The starting design is a 90-residue helical minibinder directed at ClpS, the ATP-dependent Clp protease adapter protein, from Agrococcus.

Target sequence: MTADTAEVPELTATSLGGDWATILWDDPVTLRPYVVRVLMRRFGYTASRADELTAQAEREGRAAVAHGSREEQEMHVAALHADGLVATLEKVPA

Starting binder sequence: DERIERLIEEVERIARRMERESGFRIPPGPGQMLPEDLSREEYRRLLRRLFREALRDLRAFQRNPGNLRALIRAVRYAQALRAILRRLYQ

Predicted structure:
């Protein structure tokens, strides 16, 4: 499977931008207020929306926190990793 | 204590194998992600609780290797356990 995604897209994936998502994973040891602050700072979410996404990751195991081009989402994943959060890149299903 | 160290090592071995075989990587934590200003006894209780949670998630991953959530949780718990051990014994 791919190095940094939950799923491996086929090499024939036709991503032209806008078809990729940044996935935040459930992390039982990172403080929720910290995650909320990272989402607000990195993605411009309101506190309420960042809290909803954080709760979704806790409840469902993961949450999509951004979408767009592959290159843009790769940068987001790298930034989240630098903040100590577990994130992966994923192709959005058609 | 010895059981906790063995758990951490087993989780780390599994995480390394996953990275080699699929390239999936869980970054190291940002360091200080744990409550501060706890007494030593409070840290010991936290250590025991996290050990049980880590073991539960490790077993869940072993029963279903497709359960990436469980692996991620086990790794993050193992990172926390190692940080607590350093505080208590170093």
């Amino acid at each position: 499977m791919t190095a940094d995604t939950a799923e491996v897209p086929e090499l024939t994936a036709t991503s032209l931008g806008g078809d990729w998502a940044t996935i935040l994973w459930d992390d039982p040891v990172t403080l929720r207020p910290y995650v909320v602050r990272v989402l607000m700072r990195r993605f411009g979410y309101t506190a309420s929306r960042a809290d909803e996404l954080t709760a979704q990751a806790e409840r469902e195991g993961r949450a999509a926190v951004a979408h767009g081009s592959r290159e843009e989402q790769e940068m987001h994943v790298a930034a989240l990793h630098a903040d100590g959060l577990v994130a992966t890149l994923e192709k959005v299903p058609a | 204590d010895e059981r906790i160290e063995r758990l951490i090592e087993e989780v780390e071995r599994i995480a390394r194998r996953m990275e080699r075989e699929s390239g999936f990587r869980i970054p190291p934590g940002p360091g200080q992600m744990l409550p501060e200003d706890l007494s030593r006894e409070e840290y010991r209780r936290l250590l025991r609780r996290l050990f049980r949670e880590a073991l539960r998630d490790l077993r869940a991953f072993q029963r279903n290797p497709g359960n990436l959530r469980a692996l991620i949780r086990a790794v993050r718990y193992a990172q926390a356990l190692r940080a607590i051990l350093r505080r208590l014994y170093q």

Most contacts come from the binder's third helix. Its L68 and I72 rest on target W25, its R69, R73 and R76 form salt bridges with target D26 and D27, and its Y77 and A80 cover target V29. A binder loop adds F24, P27 and P30, which lie against target T88, H81, V86 and G84.

All structures and binding outcomes here are computed predictions, and none has been measured. Each mutant is made from and compared with the template, the best design up to that point.

## Mutant 1

S22Y/Y77S makes a much poorer predicted binder. In the template, binder S22 has no stable contact, while Y77 lies over target P28 and V29. The mutant cannot be placed reliably on the target. Serine would leave those nonpolar residues uncovered, although the bulk added at position 22 may also matter.

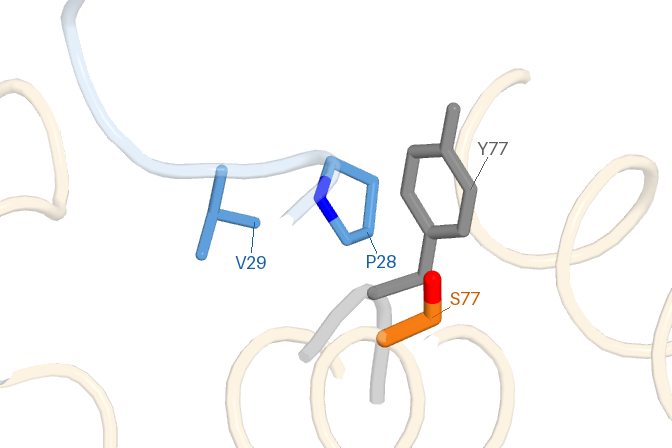
Y77S beside target P28 and V29, with the old side chain gray, the new one orange and target residues blue. Throughout, dashed lines are the polar contacts of just the one model drawn; the text counts only contacts that most of the models share.

## Mutant 2

R76F/Y77L is predicted to be severely damaging, and no dependable complex emerges. Binder R76 normally pairs with target D27, rests against V86, and hydrogen bonds to T30 and the G84 backbone. Phenylalanine can make none of these polar bonds, and leucine simultaneously removes the ring covering target P28 and V29.

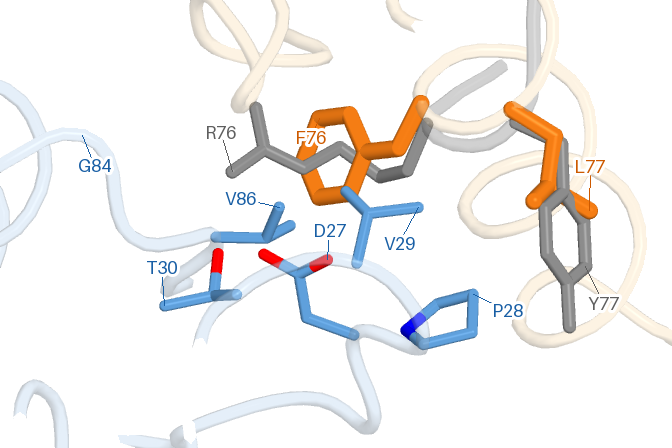
R76F/Y77L overlaid on the template pose, with target D27, P28, V29, T30, G84 and V86.

## Mutant 3

With S22A/R73L, predicted affinity decreases sharply and the binding mode becomes uncertain. Binder R73 forms a salt bridge with target D26 and leans on P28. Leucine cannot replace the charge, which makes it a likelier cause than the small edit away from the interface.

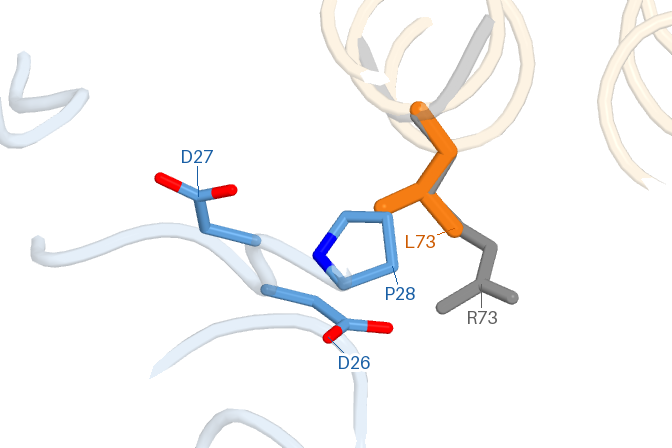
R73L overlaid on the template pose, with target D26, D27 and P28.

## Mutant 4

The predicted effect of P27L/A80L is strongly negative, leaving no reliable arrangement of the two proteins. Binder P27 sits against target H81 and V86, and A80 against V29. Losing proline may loosen the loop, while leucine may be awkward in a space that fits alanine.

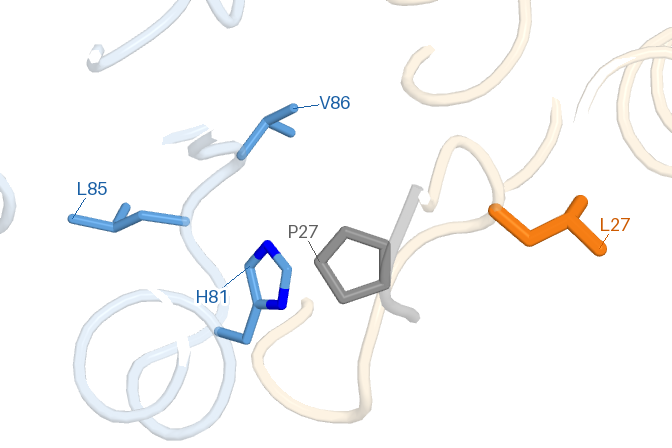
P27L overlaid on the template pose, with target H81, L85 and V86.

## Mutant 5

F24V/G29K is a better predicted binder and becomes the template. Valine only grazes target T88, where phenylalanine made fuller contact, and binder K29 has no stable partner. The unedited binder P27, however, now also reaches target L85. The loop may have settled more favorably, but the contacts do not reveal which edit is responsible.

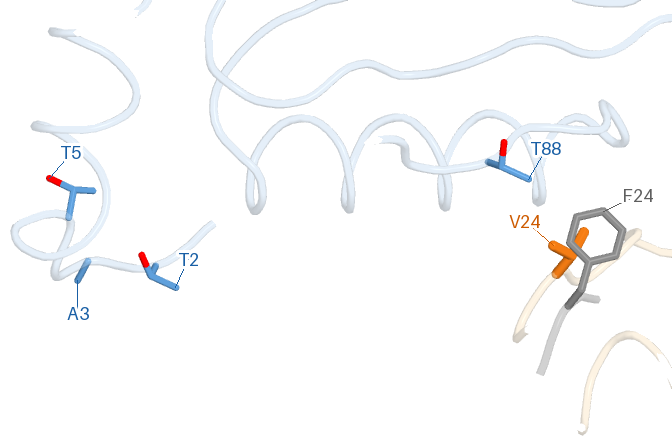
F24V with target T2, A3, T5 and T88.

## Mutant 6

M33H/R69Y/Y77F causes a steep decrease in predicted affinity, with no trustworthy docking. Binder M33 only brushes target V29, T30 and L31, and phenylalanine preserves the ring that Y77 lays on target P28 and V29. The largest chemical loss is probably binder R69, which pairs with target D26 and hydrogen bonds to the E58 backbone.

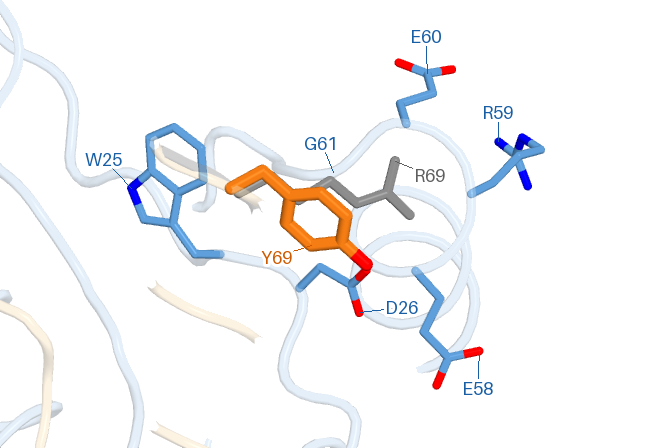
R69Y overlaid on the template pose, with target W25, D26 and E58 to G61.

## Mutant 7

R3E/M33I is predicted to be tolerated, without a clear gain, so the template stays. Binder position 3 is outside the interface with either charge, and I33 keeps only a glancing contact with target L31. A backbone hydrogen bond appears between binder G31 and target G84, but brings no net benefit here.

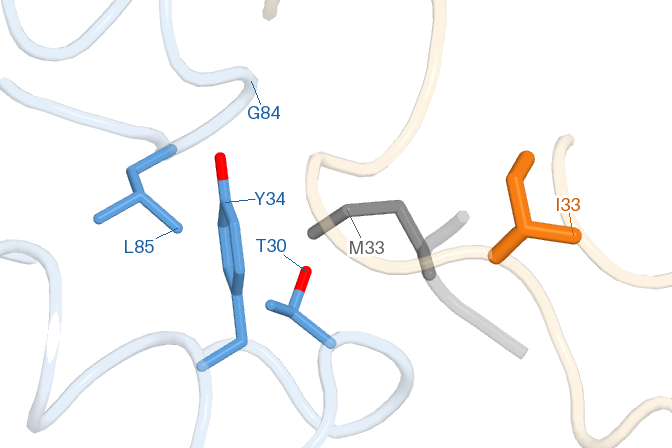
M33I with target T30, Y34, G84 and L85.

## Mutant 8

P30Y/L68W/I72D is a far poorer predicted binder whose position on the target is unresolved. Binder I72 fits against target W25 and V86, so aspartate would put a charge on a nonpolar patch of an already acidic site. The large rings replacing binder P30, at target G84, and L68, at target W25, could add crowding.

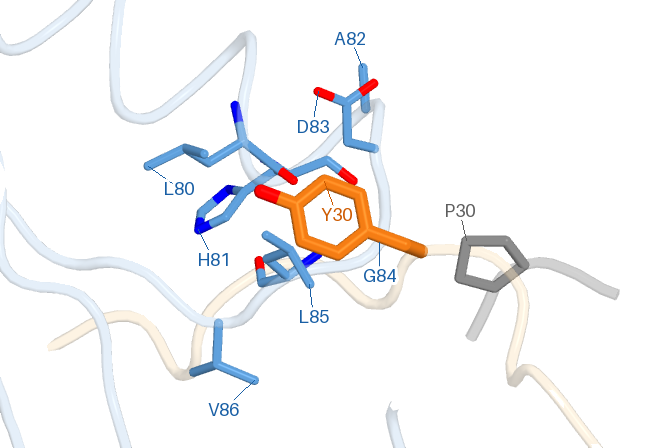
P30Y overlaid on the template pose, with target L80 to V86.

## Mutant 9

Q32K/L34F is predicted to be advantageous, and both edits enter the template. Binder Q32 had no lasting contact, whereas K32 lies along target L31 and Y34 and forms a backbone hydrogen bond with L31. The bond from binder G31 to target G84 also forms, while binder F34 only skims target L31.

The gain probably reflects a better seated loop, with the hydrocarbon part of lysine supplying the packing. The two edits are not separated, so neither can take sole credit.

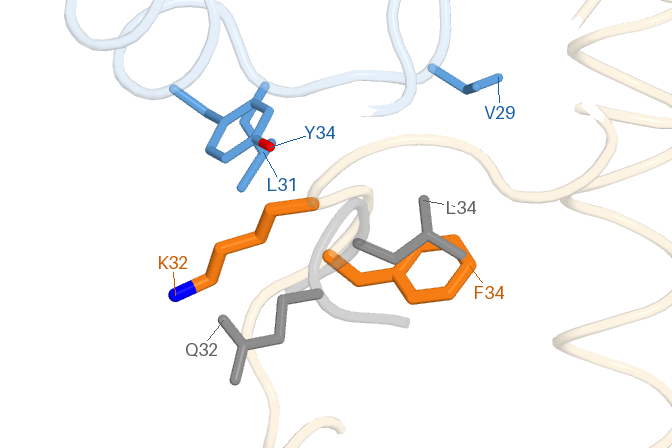
Q32K/L34F with target V29, L31 and Y34.

## Mutant 10

Predicted affinity increases with M33I/D37G/L50F, which becomes the template. Binder I33 contacts target V29, as methionine does in the preceding template, and position 37 stays off the interface. F50 reaches from the binder's second helix to target V29, which leucine did not, while binder R76 loses a contact with target P28. Fuller burial of target V29 is a plausible explanation, though all three edits arrive together.

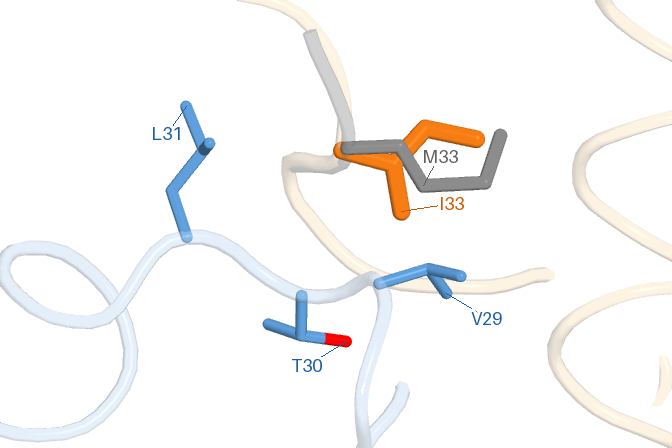
M33I with target V29, T30 and L31.

## Mutant 11

P35V/L68V leaves predicted affinity essentially unchanged and is not retained. Binder V35 takes over proline's contact with target L31, and V68 still meets target W25. Both positions appear to accept another compact hydrophobic side chain.

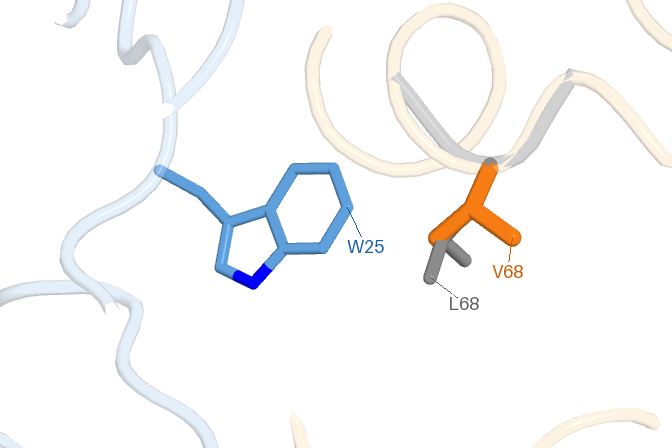
L68V with target W25.

## Mutant 12

V24Q/F50G/R69E has a strongly negative predicted effect and yields no convincing complex. Glycine removes the binder ring from target V29, and glutamate puts a negative charge where binder R69 paired with target D26. Either could be costly. The edit at binder V24 affects only a marginal contact with target T88.

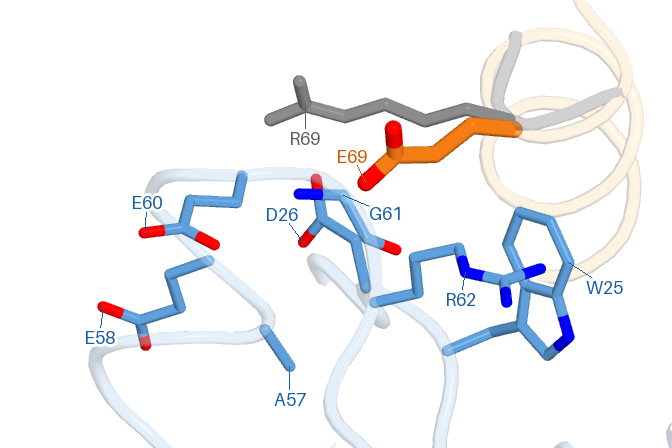
R69E overlaid on the template pose, with target residues including W25, D26, E58 and E60.

## Mutant 13

R76F/Y77H is predicted to be highly damaging, again without a dependable binding mode. Histidine offers target P28 and V29 a smaller, more polar ring than tyrosine. As in mutant 2, binder F76 cannot bond to target D27, T30 or G84. The shared edit points toward R76, although its neighbor changes both times.

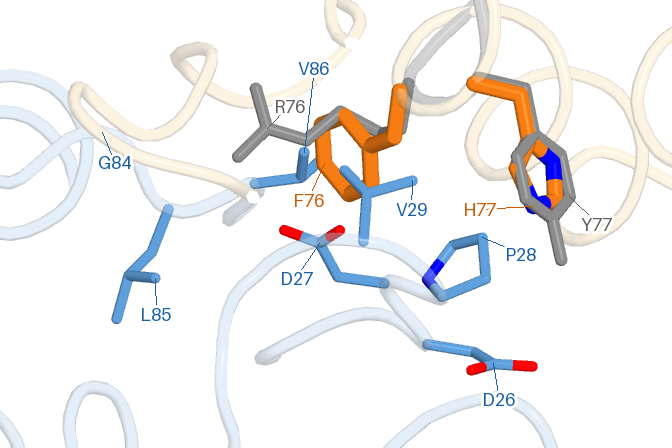
R76F/Y77H overlaid on the template pose, with target D26 to V29 and G84 to V86.

## Mutant 14

The predicted effect of A54G/R87I is neutral, and the template is kept. Neither binder position makes a stable target contact before or after editing, which probably explains the tolerance.

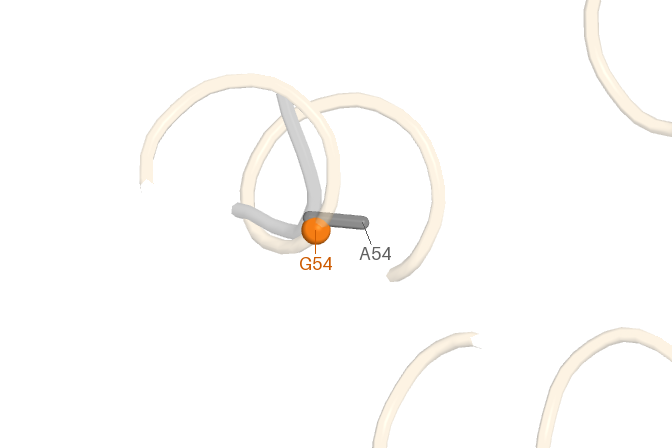
A54G, with no target residue near enough to be drawn.

## Mutant 15

K29G/K32Q/F34L, which restores three starting residues, is a much poorer predicted binder. Binder position 29 still grazes target G84, but Q32 loses the packing on target L31 and Y34 and the backbone bond to L31. Binder L34 loses touch with the target, and the bond from binder G31 to target G84 disappears. This reversal supports the value of the loop contacts gained in mutant 9.

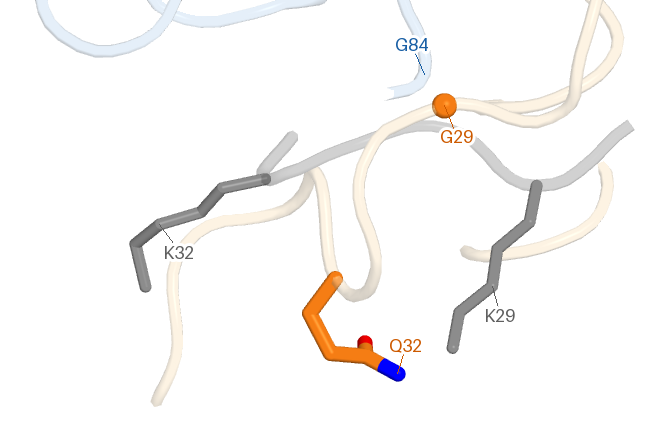
K32Q and K29G with target G84, the template overlaid on the mutant's pose.

## Mutant 16

I33M/A80L greatly decreases predicted affinity, and the complex is no longer well defined. Both binder I33 and A80 contact target V29. Methionine served at position 33 in earlier templates, whereas A80L also appears in mutant 4, so a poor fit of leucine is the likelier cause.

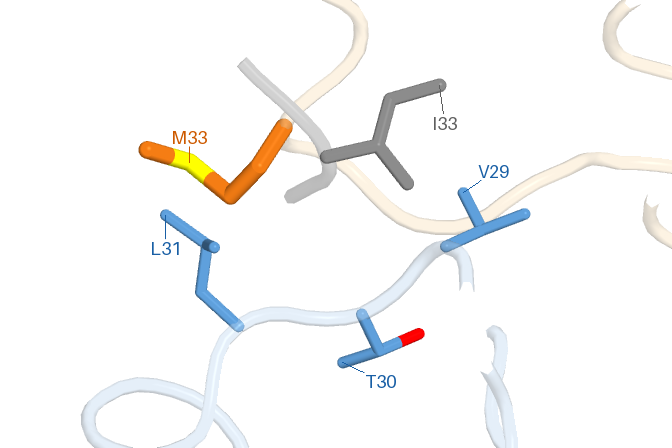
I33M with target V29, T30 and L31.

## Mutant 17

For G31V/F34E/A80E, the predicted effect is heavily negative. Binder E80 still contacts target V29, but E34 loses the light touch on target L31 and V31 loses the backbone bond to target G84. The unedited binder K32 also gives up its contacts with target L31 and Y34. Valine may prevent a backbone shape that glycine allows, and the added negative charges may suit this acidic site poorly.

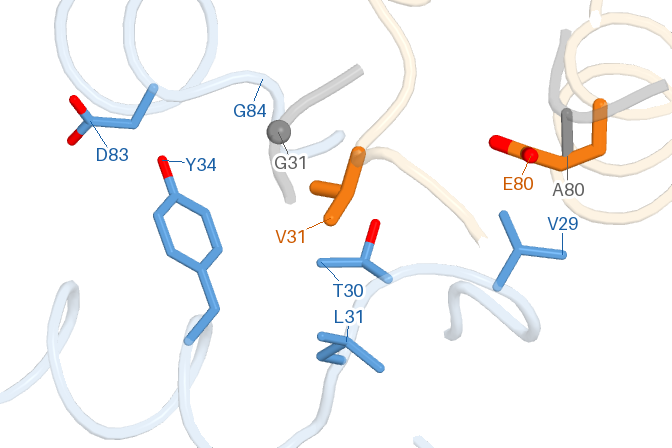
G31V and A80E with target V29, T30, L31, Y34, D83 and G84.

## Mutant 18

L68F/R69Y is predicted to be very damaging. Binder F68 still rests on target W25, and Y69 contacts target W25, D26 and G61, even hydrogen bonding to D26. However, the salt bridge and the bond to the target E58 backbone are gone, and binder R73 loses its packing against target D26. A neutral hydrogen bond seems a poor substitute for the charge pair, though the larger F68 may contribute.

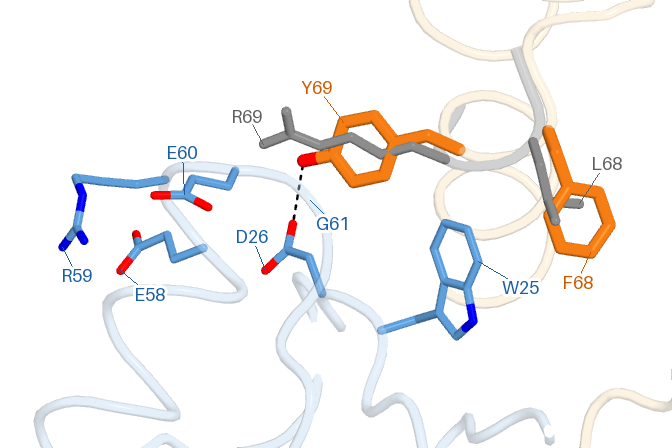
L68F/R69Y with target W25, D26 and E58 to G61.

## Mutant 19

P27V/K29Y is a far poorer predicted binder. Binder P27 nestles among target H81, G84, L85 and V86, but valine holds none of these contacts. Y29, like lysine, only brushes target G84. Binder P28 replaces I26 against target V86, and the backbone bonds from binder G31 and K32 are both lost. The loop appears to shift as a whole, plausibly because proline no longer constrains it.

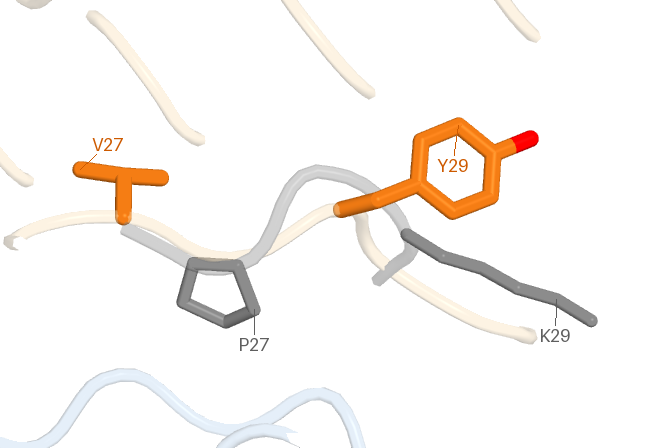
P27V/K29Y, with the template overlaid on the mutant's pose and no target residue near enough to be drawn.

## The resulting design

The best design is mutant 10, which carries F24V/G29K/Q32K/M33I/L34F/D37G/L50F. It is a much better predicted binder than the starting design, and its interface is modelled with confidence.

Final binder sequence: DERIERLIEEVERIARRMERESGVRIPPKPGKIFPEGLSREEYRRLLRRFFREALRDLRAFQRNPGNLRALIRAVRYAQALRAILRRLYQ

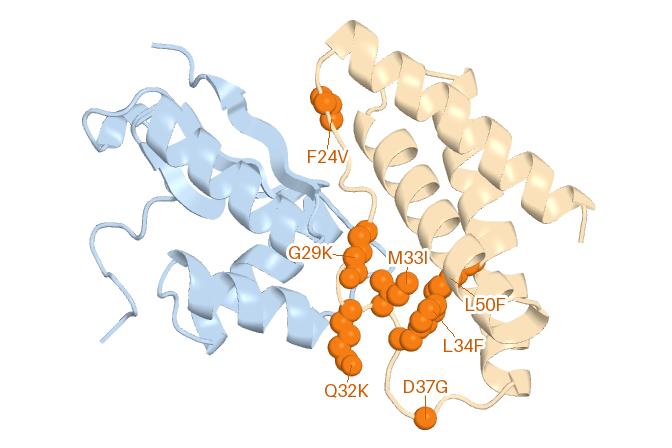
The final complex, with the target pale blue, the binder pale orange and side chains that differ from the start as orange spheres.

## What this target wants from a binder

The predictions favor arginines at binder positions 69, 73 and 76, facing target D26 and D27. Around them, they favor nonpolar packing: leucine or valine at 68 and isoleucine at 72 against target W25, and I33, F50, Y77 and a small A80 around target V29.

They also favor a closely seated binder loop, with P27 against target H81 and V86, G31 bonded to the target G84 backbone, and K32 along target L31 and Y34, accompanied by K29 and F34.

The edits to avoid are those that remove the interface arginines, put acidic residues on nonpolar patches, enlarge A80, or replace binder P27 or G31. Because every mutant combines edits, these preferences for individual positions remain inferences.